# Designing a minibinder against a Jannaschia DUF6985 protein

A loop tyrosine, offering both an aromatic ring and hydrogen-bonding groups, anchors the binding site on this DUF6985 domain-containing protein from Jannaschia. An 81-residue minibinder meets it mainly through its first helix and second strand. All structures and effects on binding here are computed, not measured.

Target sequence: MTHRETPVRPPIFGGVEVALLEFEPITDDGRAAFDRFMTLPPEALSTTWRHVYAYYRDYHSAVGGEDWLDAQMGVPAGPEAIWAHVRPRSITVRQDYFKTAWFVSLEADCDWEAEHGLNICWRDGTDLVKVGGYDGHVTNDDAYDDPKLANVIYAASSPEFRIYRDERAG

Starting binder: SIFVKVTYPKSISLIGLMEARFNIERVARDLFDEGKIKGARLYLQYYDDGYSIDILMKSKEDAKILKEELEKKGFKNIKIE

Structure prediction before any mutation:
């Protein structure tokens, strides 16, 4: 019914203020994950943008974005330019389904997907594991009930846009 | 597959939907920790006119237990499918 909102400025977002949402008090282990996340510098975004850009490209392709989306948001010059189209709003701290770890989950607005927005999840506060539209999960194997997706960061509808944890291409 | 489905109007805010999902998950987790259900897996579904939080249950008996507990906690618009 009620939740606590605390303004925070994670360094990884370069001074952008977001709300830390607490639907229940954060445990010591959850606080530890949050504290680790708060040590990430802005430079840690570089690998994140590859996956965010892949989400944008996959969505753009699926909806015929050249007909309307390009007019609405413009065409990003490349992966890092995609951040100009993203507005971080809130973070939560929560466990995965099997309670194997604590995650920091970002909920952001993005210019290409107004309904689901952008969700980014870091295992233990630091390990990027999930990018996509908001679906309430912190890993893709939970989101799709498919253990083959345990190492997939962006679970694209088209295989060419799918990105695994160990890949560097977007 | 056996689902408990809790529906919400399109007017619910994103934060409101996130809080609802969190609270439903907490109810299911407490039941699991007490040994009353064998598991629950939550999915968020988007529709033109609203949302649903769908909870995949291990059995019909578990689904009834979750639905009854959610009703006790004040959740509305709950069905088993």
């Amino acid at each position: 019914m009620t939740h606590r909102e605390t303004p925070v400025r994670p360094p990884i977002f370069g001074g952008v203020e977001v709300a830390l949402l607490e639907f229940e008090p954060i445990t010591d282990d959850g606080r530890a994950a949050f504290d680790r996340f708060m040590t990430l510098p802005p430079e840690a975004l570089s690998t994140t943008w590859r996956h965010v850009y892949a989400y944008y490209r996959d969505y753009h392709s699926a909806v015929g974005g050249e007909d309307w989306l390009d007019a609405q948001m413009g065409v990003p010059a490349g992966p890092e330019a995609i951040w100009a189209h993203v507005r971080p709003r809130s973070i939560t701290v929560r466990q995965d389904y099997f309670k194997t770890a604590w995650f920091v989950s970002l909920e952001a607005d993005c210019d290409w997907e107004a309904e689901h927005g952008l969700n980014i999840c870091w295992r233990d506060g630091t390990d990027l594991v999930k990018v996509g539209g908001y679906d309430g999960h912190v890993t893709n194997d939970d989101a799709y009930d498919d253990p083959k997706l345990a190492n997939v960061i962006y679970a694209a509808s088209s295989p060419e846009f799918r990105i695994y944890r160990d890949e560097r291409a977007g | 597959s056996i689902f408990v489905k809790v529906t919400y109007p399109k007017s619910i805010s994103l934060i409101g939907l996130m809080e609802a999902r969190f609270n439903i998950e907490r109810v299911a987790r407490d039941l699991f920790d007490e040994g009353k259900i064998k598991g629950a897996r939550l999915y968020l579904q988007y529709y033109d006119d609203g949302y649903s939080i769908d909870i995949l249950m291990k059995s019909k008996e578990d689904a009834k237990i979750l639905k009854e507990e959610l009703e006790k906690k004040g959740f509305k618009n709950i069905k088993i499918e």

That tyrosine is target Y134, and binder L14, M18 and L44 initially rest against it. Each variant makes one change to the parent sequence, meaning the best design so far.

## The helix beside target H3 and F23

Scoring of I15→L against the target places it below the parent sequence in predicted affinity. Leucine touches target H3 and L21 as isoleucine does, and contacts form elsewhere, so the contacts do not explain the decline.

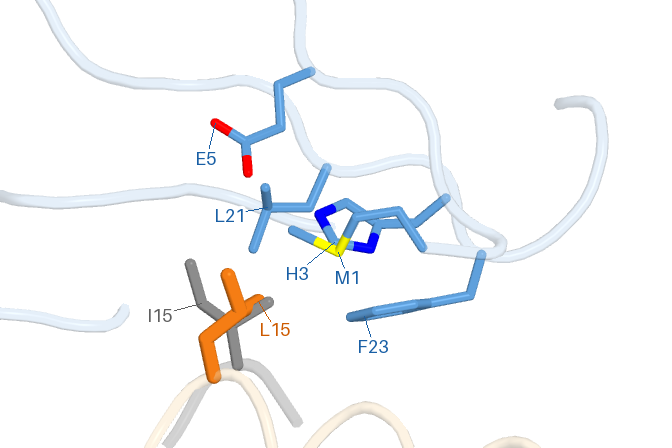
I15→L near target H3, L21 and F23, with the old side chain gray, the new one orange and target residues blue. The close-ups each come from a single predicted structure, whose polar contacts are dashed; the discussion ignores those that don't recur across predictions.

With E19→L, predicted affinity falls sharply. Glutamate in this helix position lies against target F23, whereas the leucine variant has no reliable pose whose contacts could be read.

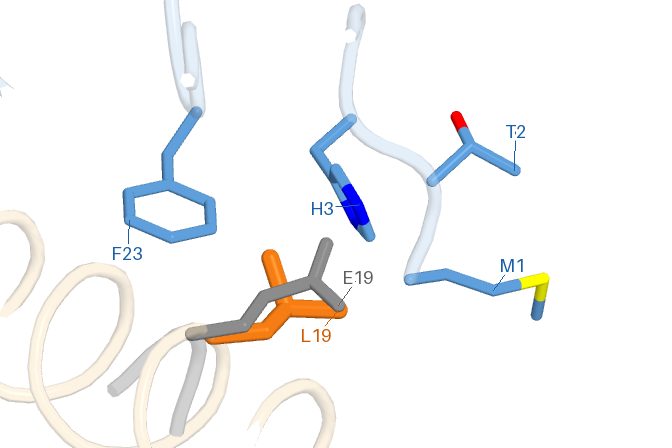
E19→L, overlaid on the parent's pose, near target H3 and F23.

One would expect the E19→Q variant to bind far more weakly than the parent sequence. Again the model cannot place the binder with confidence. Glutamine keeps roughly the shape of glutamate, which suggests that the charge matters.

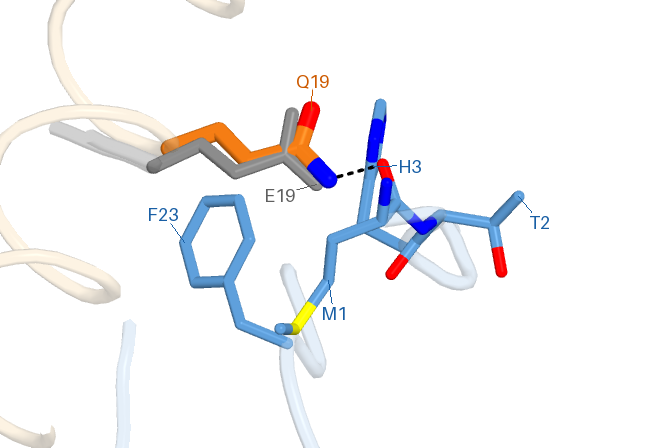
E19→Q near target M1, T2, H3 and F23.

The I15→M variant is predicted to engage the target less strongly. Methionine retains target H3 and L21 and also reaches F23, but perhaps fits less snugly than the stiffer isoleucine.

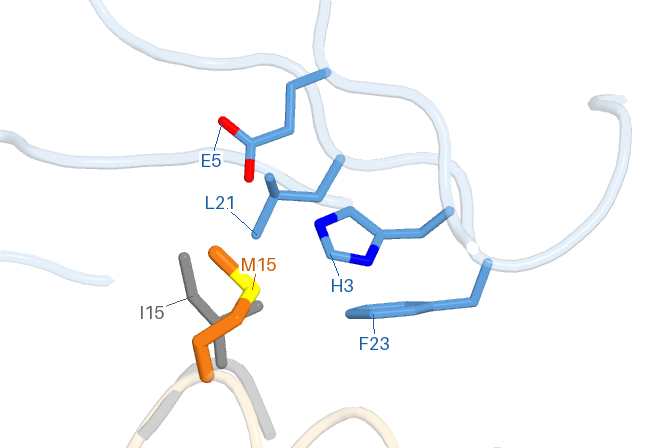
I15→M near target H3, L21 and F23.

## The charged helix face and the neighbouring strand

For R26→Y, the predicted outcome is a loss of affinity. This helix arginine forms a salt bridge with target E24, which the uncharged tyrosine only grazes. Binder E19 gains a hydrogen bond to the backbone of target H3, while binder I15 leaves target L21.

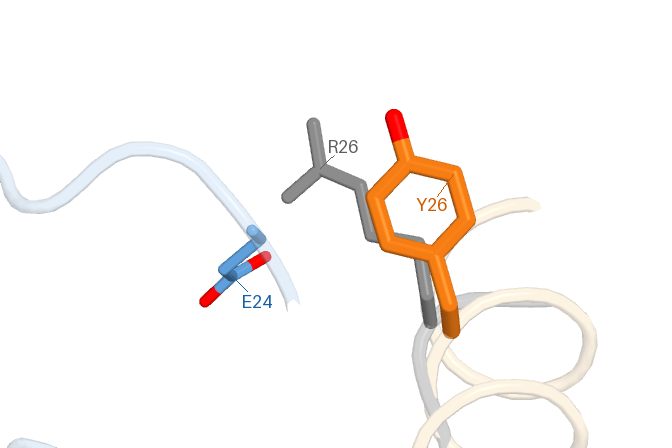
R26→Y beside target E24.

In this model, L44→F appears to leave the binder worse at binding. On the second strand, leucine touches target Y134, and phenylalanine extends to D135 and G136 as well. The ring may nudge the helix: binder F22 and R26 lose target E24, though F22 picks up target R94 and binder I15 picks up target F23.

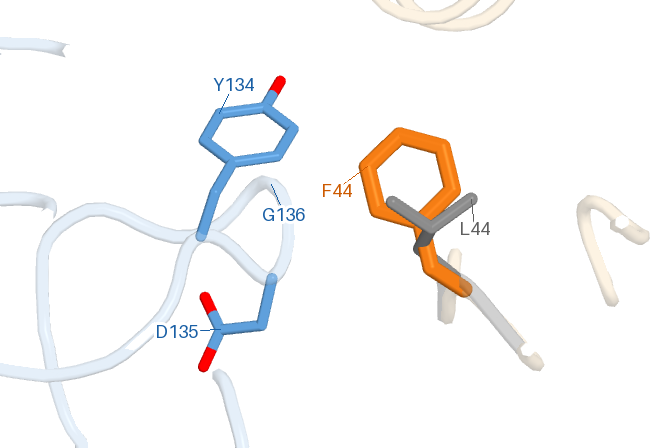
L44→F near target Y134, D135 and G136.

E25→N also ranks below the parent sequence in predicted affinity. The helix glutamate pairs with target R94, but the shorter, neutral asparagine finds no lasting partner. The pose shifts, and binder R41 loses its salt bridge to target D142.

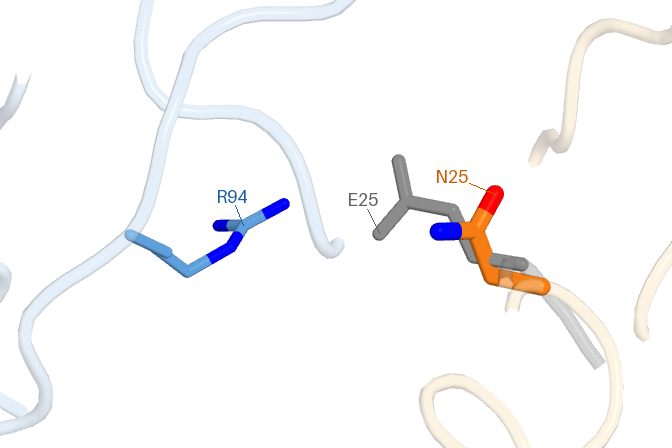
E25→N beside target R94.

With R26→K, predicted affinity rises, and this variant becomes the parent sequence. The contacts do not explain why. Lysine keeps the positive charge but makes no stable contact in place of arginine's bridge to target E24, and the bridges from binder E25 to target R94 and binder R41 to target D142 also disappear.

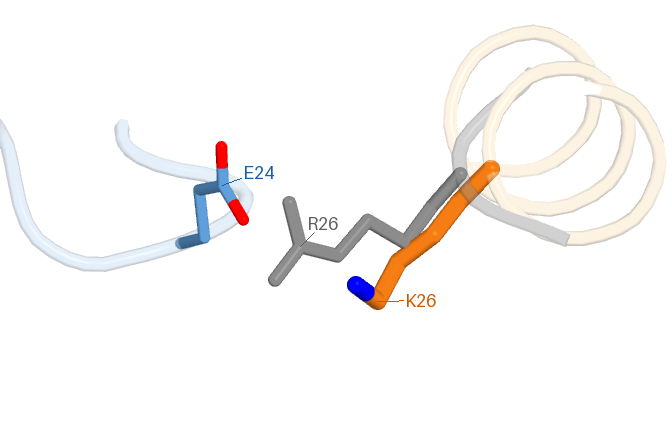
R26→K beside target E24.

One would expect the E25→T variant to bind much more weakly. Neither residue holds a steady target contact here, so the cause is uncertain. Threonine suits helices poorly and, like asparagine, removes a negative charge near target R94.

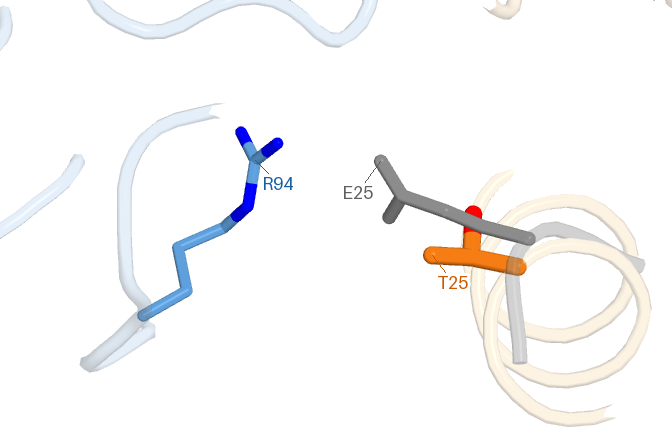
E25→T beside target R94.

## The surface around target Y134

The I15→F variant is predicted to engage the target far less strongly than the parent sequence. No dependable pose emerges. The rigid ring may be too large for the space that isoleucine fills against target H3 and L21.

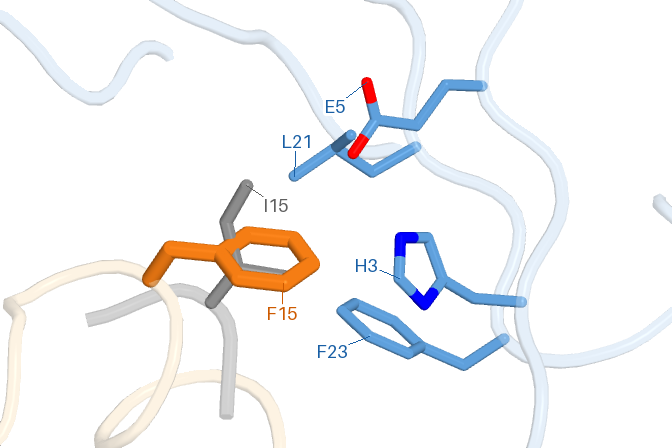
I15→F near target H3, L21 and F23.

For Y43→S, the prediction is a large loss of affinity. This strand tyrosine only brushes target H137, A143 and D145, and serine brushes H137 alone. Binder R41 regains target D142 but leaves Y97. Such light contacts hardly account for the loss, so the ring may support the binder's own fold.

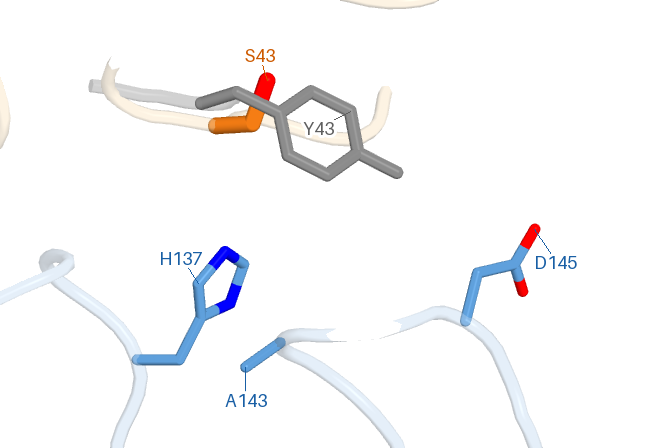
Y43→S near target H137, A143 and D145.

In this model, L14→K appears to leave the binder far better at binding, and it is carried forward alongside K26. Leucine in this helix position lies against target Y134, whereas lysine forms a salt bridge with target D109, plausibly satisfying an acid that leucine cannot. Binder R21 gains hydrogen bonds to target H137 and the D135 backbone, and binder E25 recovers target R94. Binder A40 and R41 lose their hold on target Y97.

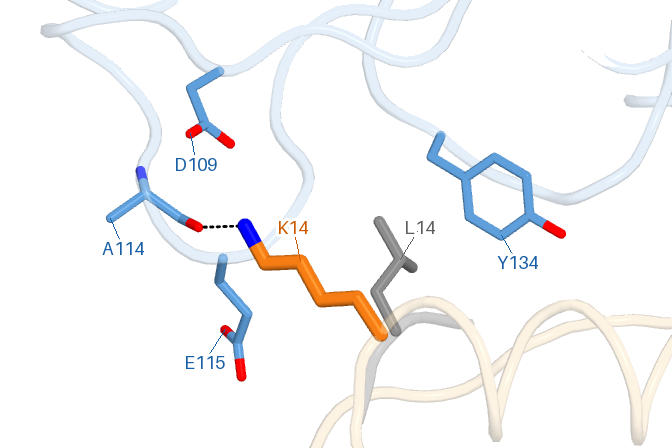
L14→K near target D109, E115 and Y134.

Scoring places M18→N below the new parent sequence in predicted affinity. Methionine, one helical turn from K14, nestles against target F23, E107 and Y134. Asparagine still touches both rings and hydrogen-bonds to E107 and Y134, but binder R21 loses its bonds to target D135 and H137. A longer, nonpolar side chain seems to suit this aromatic patch better.

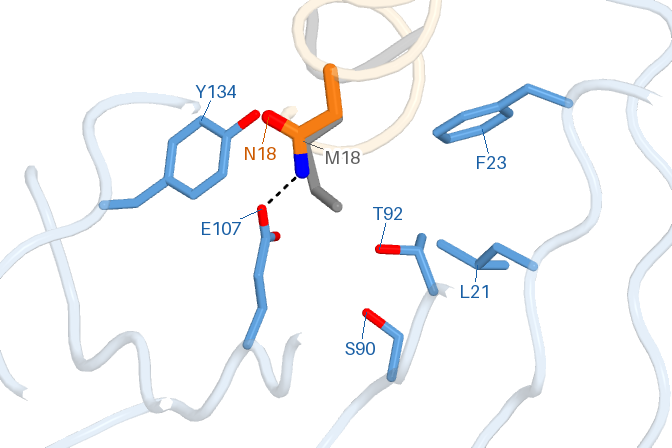
M18→N near target F23, E107 and Y134.

## The margins of the site

With K26→F, predicted affinity falls. In the current parent, lysine does bridge to target E24, which phenylalanine scarcely reaches. Binder Y46 also loses its hydrogen bond to the backbone of target Y134. Together with the tyrosine variant, this suggests a preference for positive charge over an aromatic ring.

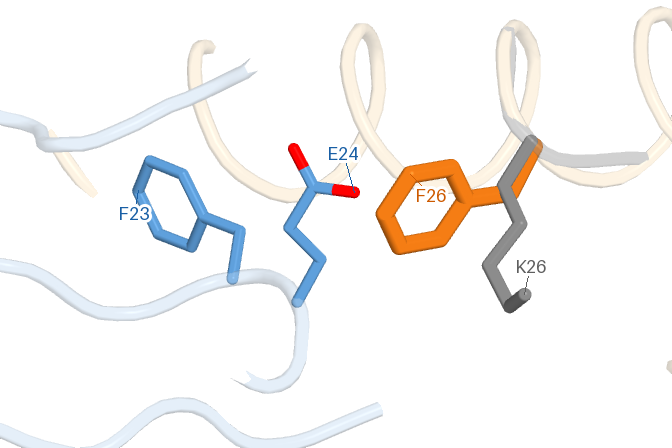
K26→F near target F23 and E24.

One would expect the E19→M variant to bind far more weakly. Glutamate now touches target H3 and F23 and hydrogen-bonds to both the side chain and backbone of H3. Methionine spreads across target M1, T2, H3 and F23 without those bonds, and binder R21 loses its bond to target D135. Since glutamine also fares badly, the carboxylate itself is probably important.

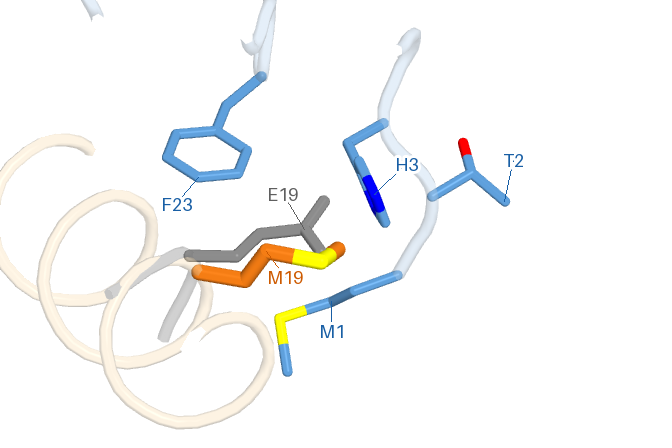
E19→M near target M1, T2, H3 and F23.

The K10→R variant is predicted to engage the target about as strongly as the parent sequence, which is retained. From this binder loop, either basic residue bridges to target E115. Binder Y46 loses its bond to the target Y134 backbone, with little apparent net cost.

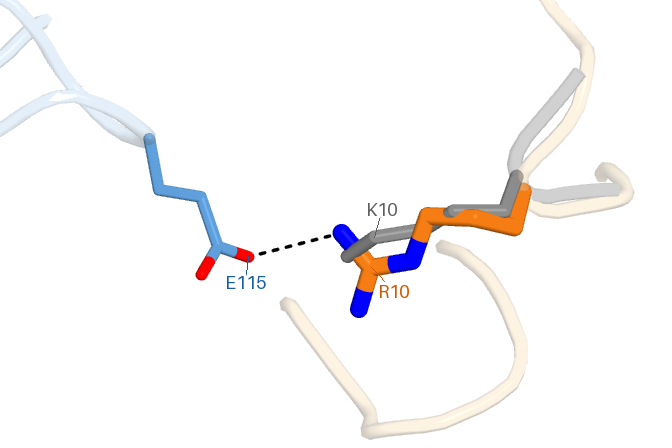
K10→R beside target E115.

For A40→W, the prediction is essentially unchanged affinity, and alanine stays. This loop alanine barely meets target Y97, while tryptophan lies against it, adds a backbone hydrogen bond and is joined there by binder R41. However, binder E25 and R29 lose Y97, and R29 leaves target F98 and approaches the like-charged target R94. The gains and losses may cancel.

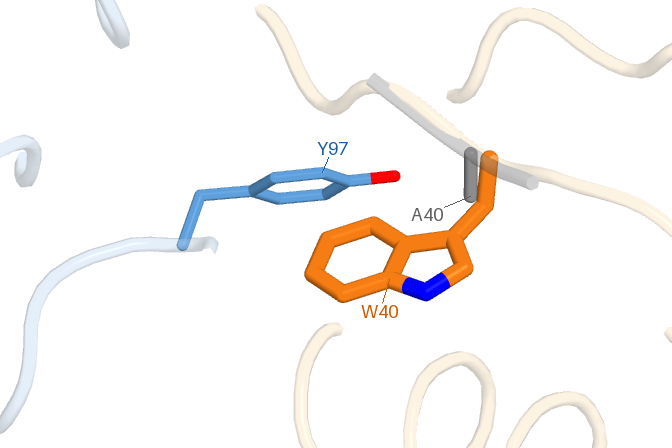
A40→W beside target Y97.

## What the target wants from a binder

The best design combines R26→K and L14→K. It has a confidently modelled interface and is predicted to bind far better than the starting binder.

Final binder: SIFVKVTYPKSISKIGLMEARFNIEKVARDLFDEGKIKGARLYLQYYDDGYSIDILMKSKEDAKILKEELEKKGFKNIKIE

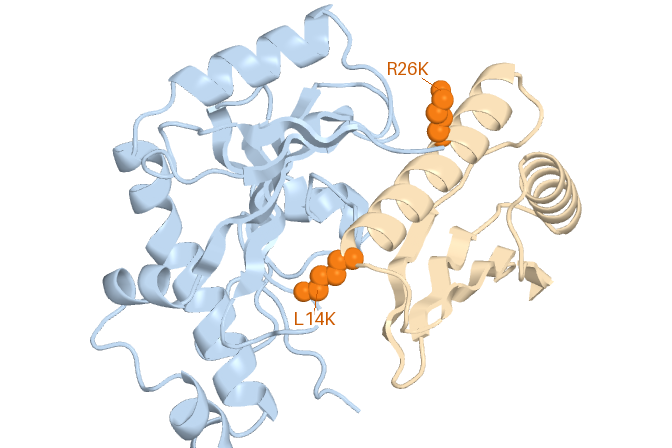
The final complex, with the target pale blue, the binder pale orange and the side chains that differ from the start as orange spheres.

The predictions favor a helix with compact nonpolar contacts bordered by complementary charges. On the binder, they favor lysine at 14 for target D109, lysine at 26 for target E24, and either lysine or arginine at 10 for target E115. Glutamate is preferred at 19, by target H3, and at 25, by target R94. Between these charges, binder I15 suits target H3 and L21, while binder M18 and L44 cover target Y134.

Binder Y43 is worth keeping despite its light contacts. Binder R21, R41, L42 and Y46 also hold target loops in the model, although no variant tests them. The predictions argue against neutral replacements at 19 or 25, aromatic rings at 15, 26 or 44, asparagine at 18 and serine at 43. Touching more of this target does not by itself improve predicted binding.